Side-chain changes in a minibinder against a MarR family regulator

The target was a MarR family transcription regulator from Lactobacillaceae.

Target sequence: MKTTTIRPLEDHVCFSTYTTVHAIQRLYQPTLTAHRLTYPQYLVLVALYATPPHAVTVKTLSTQLNLSTGTLTPVLQRMTQAGLITRHRNPQDERSILLTLTPQGTATRLALNDLPDLLTAKGGLNQSEWAQLTQLMTKLMTNLTR

Starting minibinder: EDEEDRKLKKVAIVYPDGEVYMKKYKKGKGTKEDPEKYAPDPPNPNEDYYVVFVYIDKNGILRKELKEYKRQ

Computed backbone of the complex, before any changes:
């Protein structure tokens, strides 16, 4: 009788999550490359555009994206050099740095507004399945980040 | 050069404070001749604004053009 089962790689949820994220990024890659963006830079544009005047602190962005400031700093420096964002002292708090979209950054974000439609069109899930997936992923993420 | 093969998806008016007003097109349209005829009227024409044209090129890639409008 068998007392231990070695699960094949495809049965691990961590592997499934890992490969799904990579598949999504590959799906977006031709469009992101055409705009000279990496996936983290795309996420920064999404987060900055959420609420006018499209300004957030670096700390707020770090929390929203669940990325350390150390990971974000080089991403933001490259986006500044590309003319997509500006960085300036927060007039409400001189100790913090505000990030704002430039007109070119806003235009890029607007052009990419429909990028997630690539995933919806190819993903093969119906509306109920997308909702269930989102609910389960949110529950998992929330429990892992407590 | 191959502008007839691209199709307009959206036109947005963007103000400096970040407010955006947009019109979407379900079936793309060519933009080579005068893309401004497809822009919505700006809600505040007496302020500076940008018009952002979003289109799909012949290869199916989302692209943008940006044009600045200064008040008198």
């Amino acid at each position: 009788m068998k007392t231990t089962t070695i699960r094949p790689l495809e049965d691990h949820v961590c592997f499934s999550t890992y490969t799904t994220v990579h598949a999504i990024q590959r799906l977006y890659q031709p469009t992101l490359t055409a705009h000279r963006l990496t996936y983290p830079q795309y996420l920064v544009l999404v987060a900055l555009y959420a609420t006018p005047p499209h300004a957030v602190t670096v700390k707020t962005l770090s929390t929203q994206l669940n990325l350390s400031t150390g990971t974000l700093t080089p991403v933001l420096q490259r986006m500044t050099q590309a003319g997509l964002i500006t960085r300036h002292r927060n007039p409400q708090d001189e100790r913090s740095i505000l990030l704002t979209l430039t007109p070119q950054g806003t235009a890029t974000r607007l052009a990419l507004n429909d990028l997630p439609d690539l995933l919806t069109a190819k993903g093969g899930l119906n509306q109920s399945e997308w909702a269930q997936l989102t609910q389960l992923m949110t529950k998992l993420m929330t429990n892992l980040t407590r | 050069e191959d502008e007839e093969d691209r199709k307009l998806k959206k036109v947005a008016i963007v103000y400096p404070d970040g407010e955006v007003y947009m019109k979407k097109y379900k079936k793309g349209k060519g933009t080579k001749e005068d893309p401004e005829k497809y822009a919505p009227d700006p809600p505040n024409p007496n302020e500076d604004y940008y018009v952002v044209f979003v289109y799909i090129d012949k290869n199916g890639i989302l692209r943008k053009e940006l044009k600045e409008y200064k008040r008198q």

All structures and binding outcomes described here were computed, not measured.

Step 1 made the change R63E in the starting binder, the initial reference, and predicted binding was reduced. Binder Arg63 had grazed target Ala34, His35 and Ala111, whereas Glu63 grazed only His35. Such faint contacts explained little. The change was dropped.

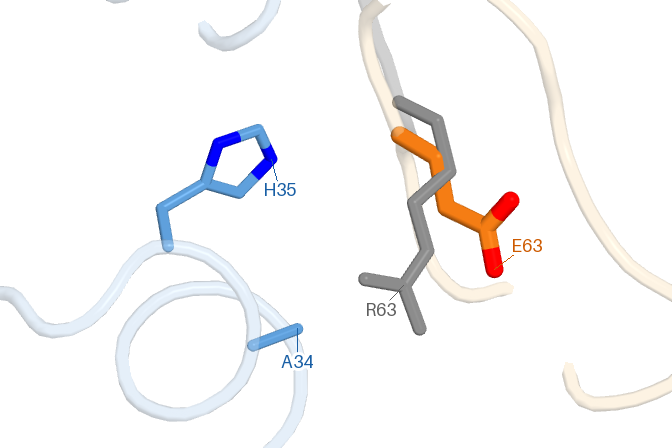
R63E near target Ala34 and His35, with the old side chain gray, the new one orange and target residues blue. These views use one predicted model apiece and draw its polar contacts as dashes; a bond that most other predictions lack is treated as absent in the text.

Step 2, V54R/K64N, scored far below the reference and was discarded. Binder Val54 had rested on target Ala111, while Lys64 had lain along Ala107, Thr108 and Ala111 and hydrogen-bonded to Thr108. The variant could not be placed reliably. A bulky charge at 54 or a shorter side chain at 64 could each have spoiled the fit against these small helical residues.

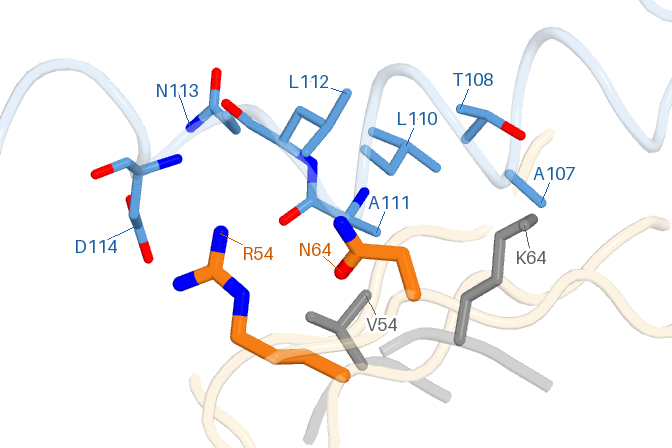
V54R/K64N laid onto the earlier pose, with target Ala107, Thr108 and Ala111 among the residues drawn.

In step 3, D17P/E19L/K64Y was predicted to bind much more weakly, with no dependable binding position. Binder Asp17, in a loop, had only brushed target Pro53, and Glu19 had no lasting contact. Losing the well-connected Lys64 was a plausible cause, though proline could also have distorted the loop. None was kept.

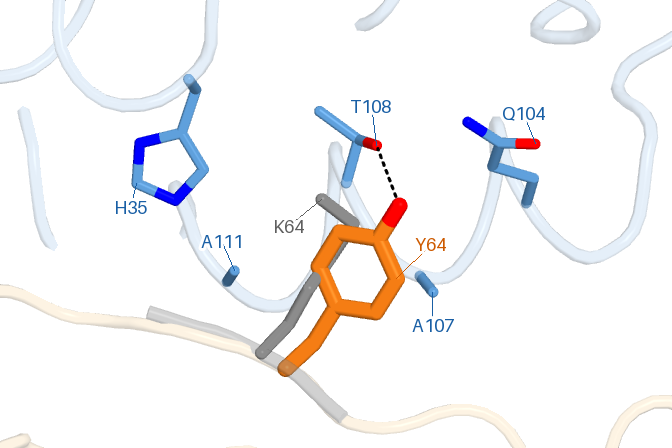
K64Y beside target His35, Gln104, Ala107, Thr108 and Ala111.

Step 4 tried I61M/R63E, which was predicted to be very harmful and was dropped. Binder Ile61 had sat against target Pro30, and the variant's placement was uncertain. The loss exceeded that of R63E alone, suggesting that flexible methionine was a poor substitute for branched isoleucine, at least beside Glu63.

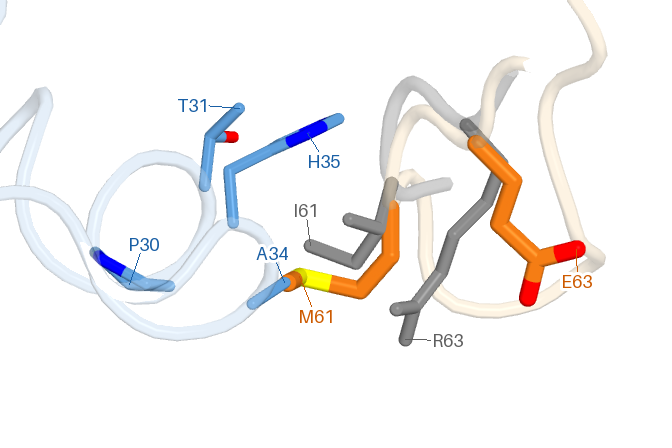
I61M/R63E laid onto the earlier pose, near target Pro30, Thr31, Ala34 and His35.

D17Y, in step 5, was expected to hurt and was not retained. The model no longer settled on a binding arrangement, which the binder's slight Asp17 contact with target Pro53 did not explain. Aspartate often stabilizes tight turns and may have done so here.

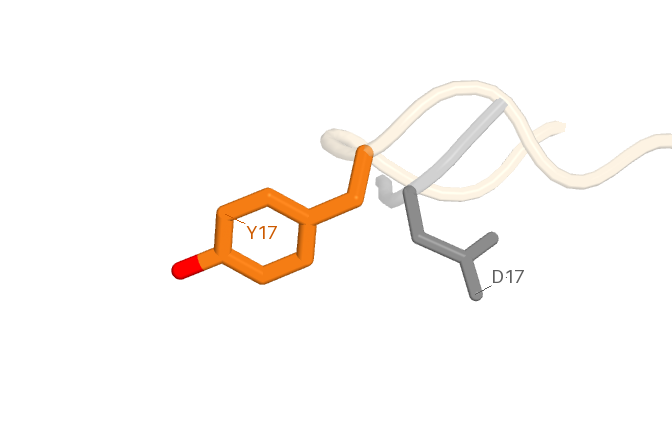
D17Y, with no target residue close enough to be drawn.

With E19F/K64Q in step 6, predicted binding was greatly reduced, and the reference stayed. No trustworthy complex emerged. Binder Glu19 had no steady partner to lose, so suspicion fell on removing Lys64 from target Ala107, Thr108 and Ala111, although the phenylalanine could have contributed.

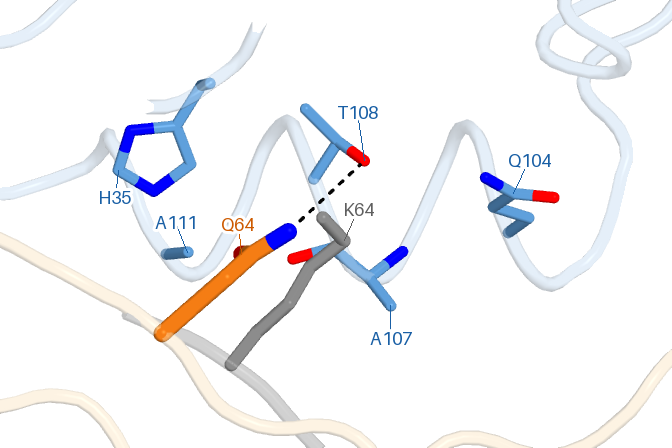
K64Q beside target His35, Gln104, Ala107, Thr108 and Ala111.

Step 7, L62S/R63E/L66M, scored above the reference and replaced it. Binder Ser62 kept the backbone hydrogen bond to target His35 and traded leucine's packing on Asp114 for further hydrogen bonds, to His35 and the backbone of Ala111. Met66 settled against target Pro103, Gln104 and Ala107, which Leu66 had only skimmed, and binder Val14 gained contact with Pro103. Glu63 just brushed His35. Since R63E had been unfavorable alone, the gain probably came from the small hydroxyl at 62, the longer reach at 66, or both.

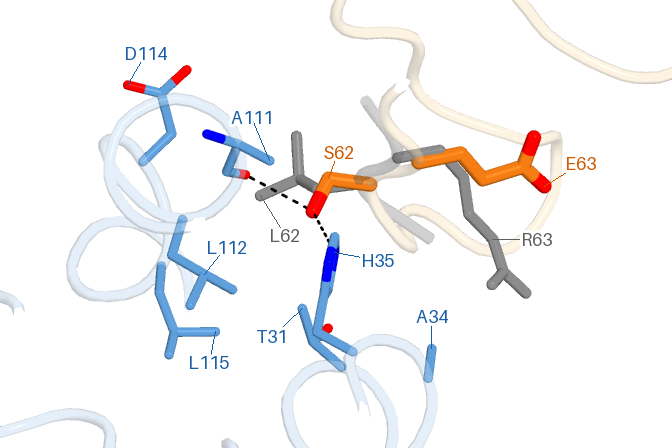
L62S and R63E, with target His35, Ala111 and Asp114 among the residues drawn.

In step 8, K10E was predicted to be helpful and was carried forward. Binder Lys10, on the first strand, had made only glancing contact with target Leu110, Asn113 and Asp114. Glu10 formed a hydrogen bond to Asn113, and this firmer contact apparently outweighed the loss of binder Val14's packing on target Pro103.

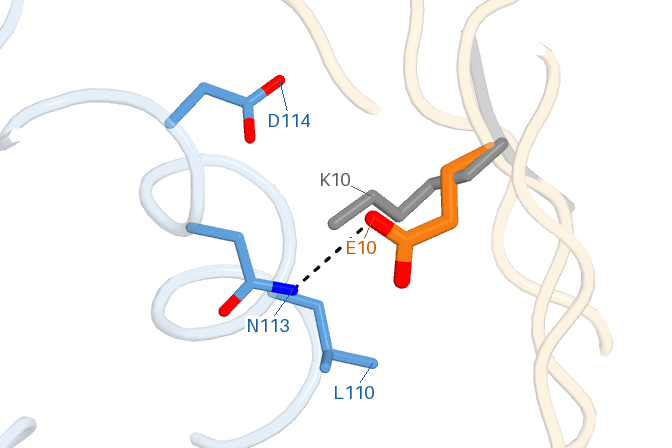
K10E near target Leu110, Asn113 and Asp114.

Step 9 introduced V14T, which was predicted to bind far more weakly and was rejected. Binder Val14 had packed against target Thr106, and the variant had no reliable placement. Threonine is nearly the same shape as valine, so the likely problem was a hydroxyl where a nonpolar methyl group had been.

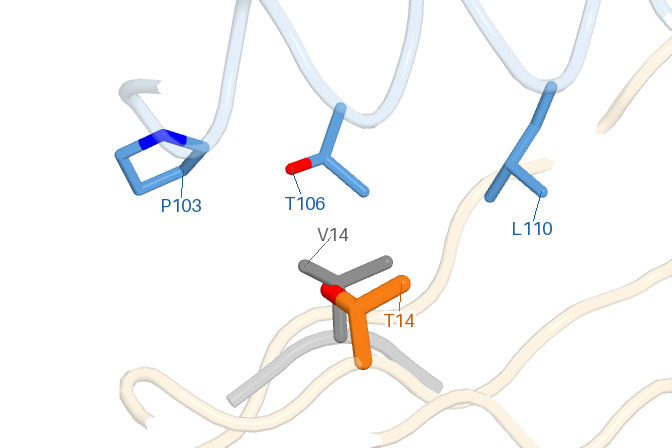
V14T near target Pro103, Thr106 and Leu110.

Y50R/S62H, in step 10, was expected to hurt badly and was set aside. The change removed the binder's Tyr50 ring from target Pro103 and its Ser62 hydroxyl from beside His35 and Ala111. Histidine may have been too large for the serine's site, but with the complex left uncertain, neither change could be singled out.

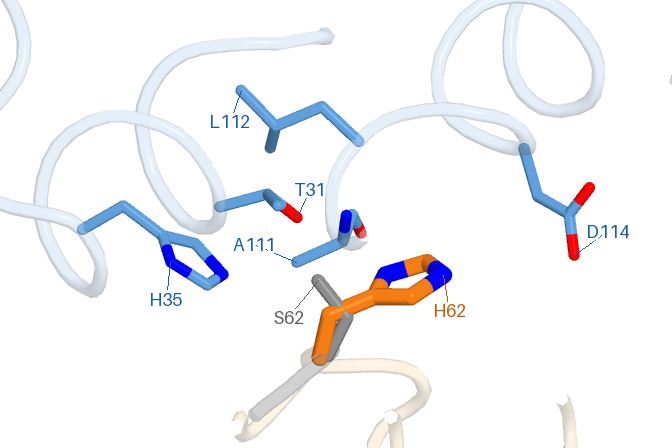
S62H laid onto the earlier pose, near target Thr31, His35, Ala111, Leu112 and Asp114.

Step 11 combined E10M/Y50W, and predicted binding was improved, making this the new reference. Binder Met10 gave up the hydrogen bond to target Asn113 and instead packed against both Leu110 and Asn113. Trp50 lay on target Pro103 as tyrosine had, offering a broader ring. Added nonpolar contact at either site could account for the gain.

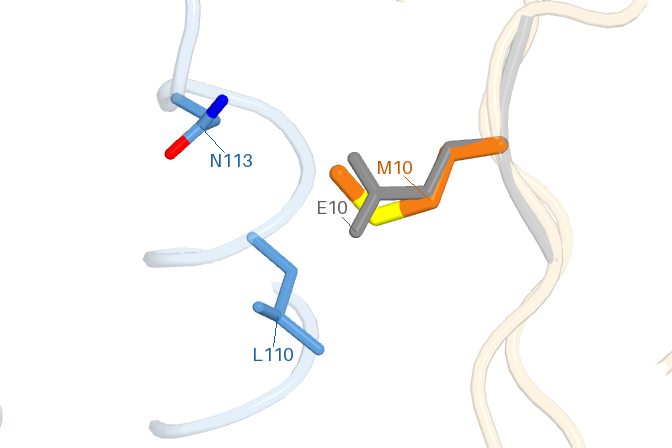
E10M beside target Leu110 and Asn113.

In step 12, M66F scored below the reference and was dropped. Binder Phe66 lost methionine's contact with target Pro103 and only skimmed Gln104 and Ala107. The rigid ring seemed less able to follow the helix surface, and a new hydrogen bond from binder Lys64 to target His35 did not compensate.

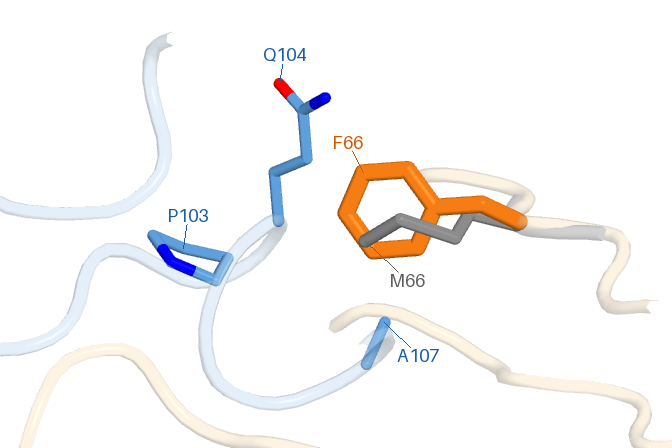
M66F beside target Pro103, Gln104 and Ala107.

Step 13, A12P/V14I, was predicted to be very harmful, and neither change was kept. Binder Ala12 had been marginally in touch with target Leu110, and Val14 had rested on Thr106. The variant's position was unresolved. Proline lacks the backbone NH used in strand pairing and may have disrupted the sheet, or isoleucine may have crowded Thr106.

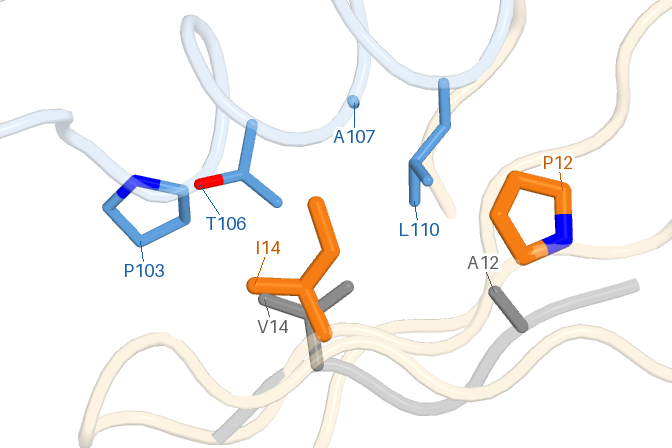
A12P/V14I laid onto the earlier pose, near target Pro103, Thr106, Ala107 and Leu110.

For E4D/S62L/M66L in step 14, predicted binding was sharply reduced, so the reference stood. Binder position 4 had no steady target contact in either form, and Leu66 kept methionine's partners. Leu62 retained only the backbone hydrogen bond to target His35. Binder Ile61 also came away from target Pro30 and Thr31, and Met10 from Asn113. This pointed to the loss of serine as the main cost, without isolating it.

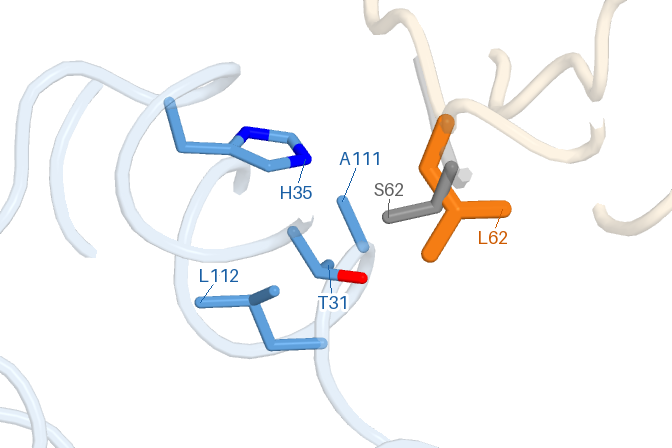
S62L near target Thr31, His35, Ala111 and Leu112.

M22S, in step 15, was predicted to be harmless, scoring about level with the reference, which was retained. Binder Met22 had only brushed target Tyr49 and Leu110, and Ser22 made no lasting contact. The position appeared to add little to the interface.

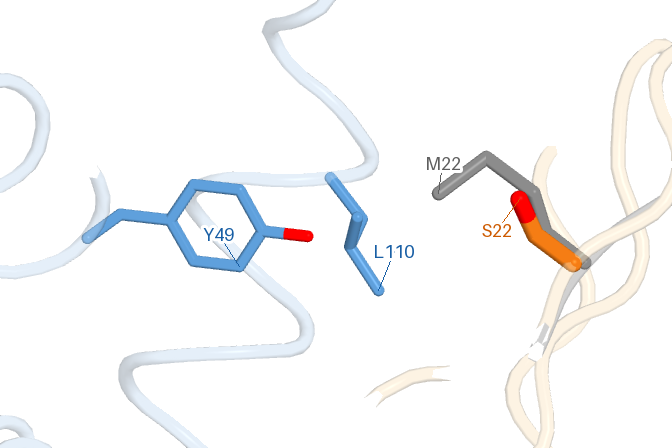
M22S near target Tyr49 and Leu110.

Step 16 made V20T/M66Q, which scored far below the reference and was discarded. Binder Thr20 stayed on target Leu110 but lost valine's contact with Tyr49. Gln66 merely grazed Ala107, giving up methionine's packing, and binder Lys64 lost its hydrogen bond to target Thr108. Both changes put polar groups at largely nonpolar contacts, so either could have been responsible.

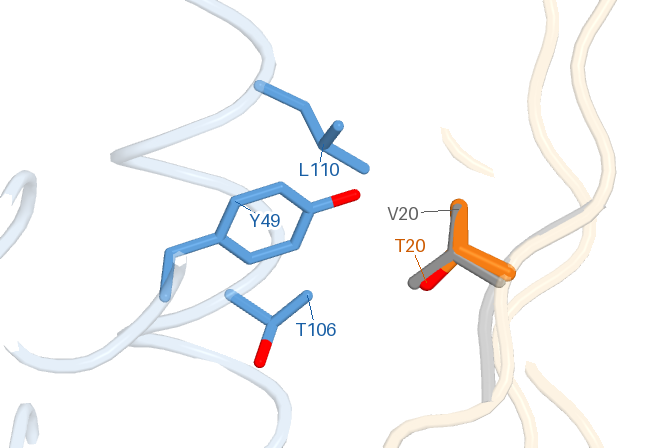
V20T near target Tyr49, Thr106 and Leu110.

In step 17, W50K was expected to hurt severely and was not adopted. Binder Lys50 still reached target Pro103, but binder Ile61 lost contact with target Thr31, and Met66 with Ala107. Aromatic rings stack well on proline, and a thin, charged side chain probably held this end of the interface less steadily.

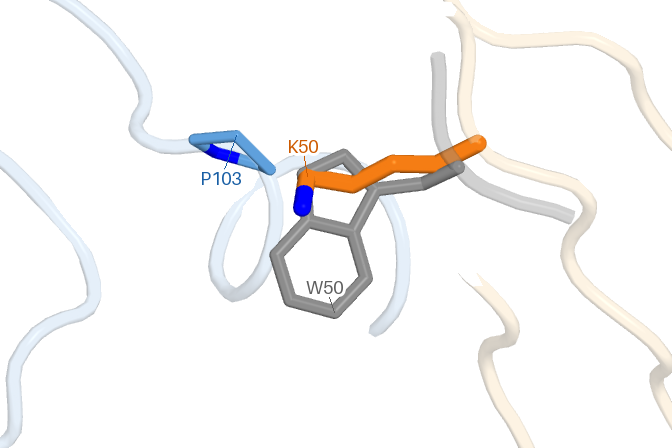
W50K beside target Pro103.

With K64E in step 18, the binder was predicted to bind more weakly, and lysine was kept. Glu64 hydrogen-bonded to target His35, Gln104 and Thr108 and still lay against Ala107 and Ala111, but no longer packed on Thr108. The added hydrogen bonds may not have repaid the lost packing and the cost of partly burying a carboxylate.

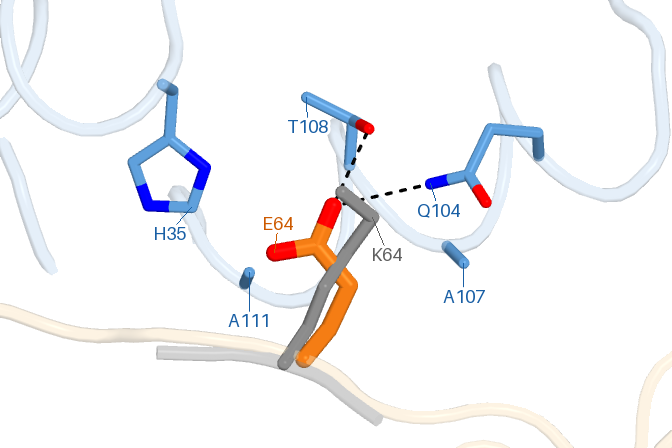
K64E beside target His35, Gln104, Ala107, Thr108 and Ala111.

Step 19 tested G18D, which was predicted to be strongly harmful and was rejected. Binder Gly18 had made a backbone hydrogen bond to target His54, in a loop. Asp18 lost it and only grazed Pro53, Leu101 and Thr106. Glycine probably allowed a backbone shape or close approach that a side chain prevented.

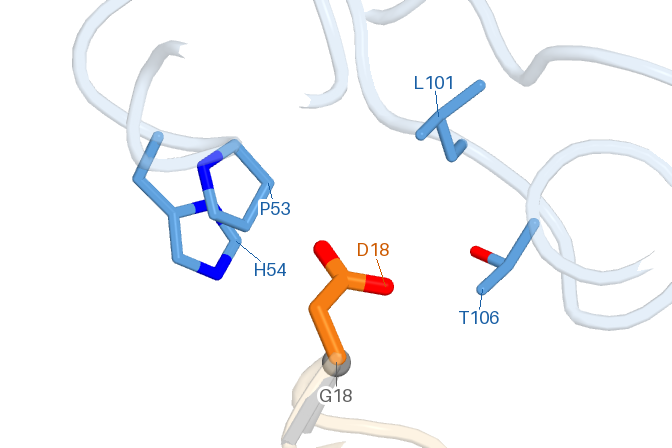
G18D near target Pro53, His54, Leu101 and Thr106.

The best design was the reference from step 11, carrying K10M/Y50W/L62S/R63E/L66M. It scored far above the starting binder, and its interface was predicted with confidence.

Final minibinder: EDEEDRKLKMVAIVYPDGEVYMKKYKKGKGTKEDPEKYAPDPPNPNEDYWVVFVYIDKNGISEKEMKEYKRQ

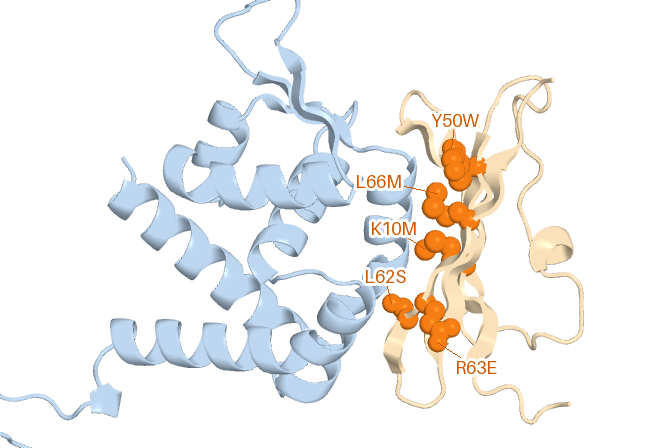
The final complex, with the target pale blue, the binder pale orange and side chains that differ from the start as orange spheres.

The predictions favored a largely nonpolar binder sheet against the target helix running from Pro103 to Asn113. Binder valines 14, 52 and 54 covered target Thr106, Ala107 and Ala111, and Val20 met Tyr49 and Leu110. Target Pro103 suited an aromatic residue at binder position 50. Flexible methionines fitted at 10, against Leu110 and Asn113, and at 66, against Pro103, Gln104 and Ala107. Binder Ile61 covered target Pro30 and Thr31.

The favored polar contacts came from glycine at 18 for target His54, a small hydroxyl at 62 for His35 and the Ala111 backbone, and lysine at 64, which both packed on and hydrogen-bonded to Thr108. Position 22 tolerated serine, and Glu63 was carried along without evidence of a benefit of its own.

Taken singly, the predictions argued against threonine at 14, tyrosine at 17, aspartate at 18, lysine at 50, glutamate at 64 and phenylalanine at 66. Less directly, they discouraged proline at 12 or 17, polar residues at 20, 54 or 66, methionine at 61 and larger side chains at 62, all tried only alongside other changes.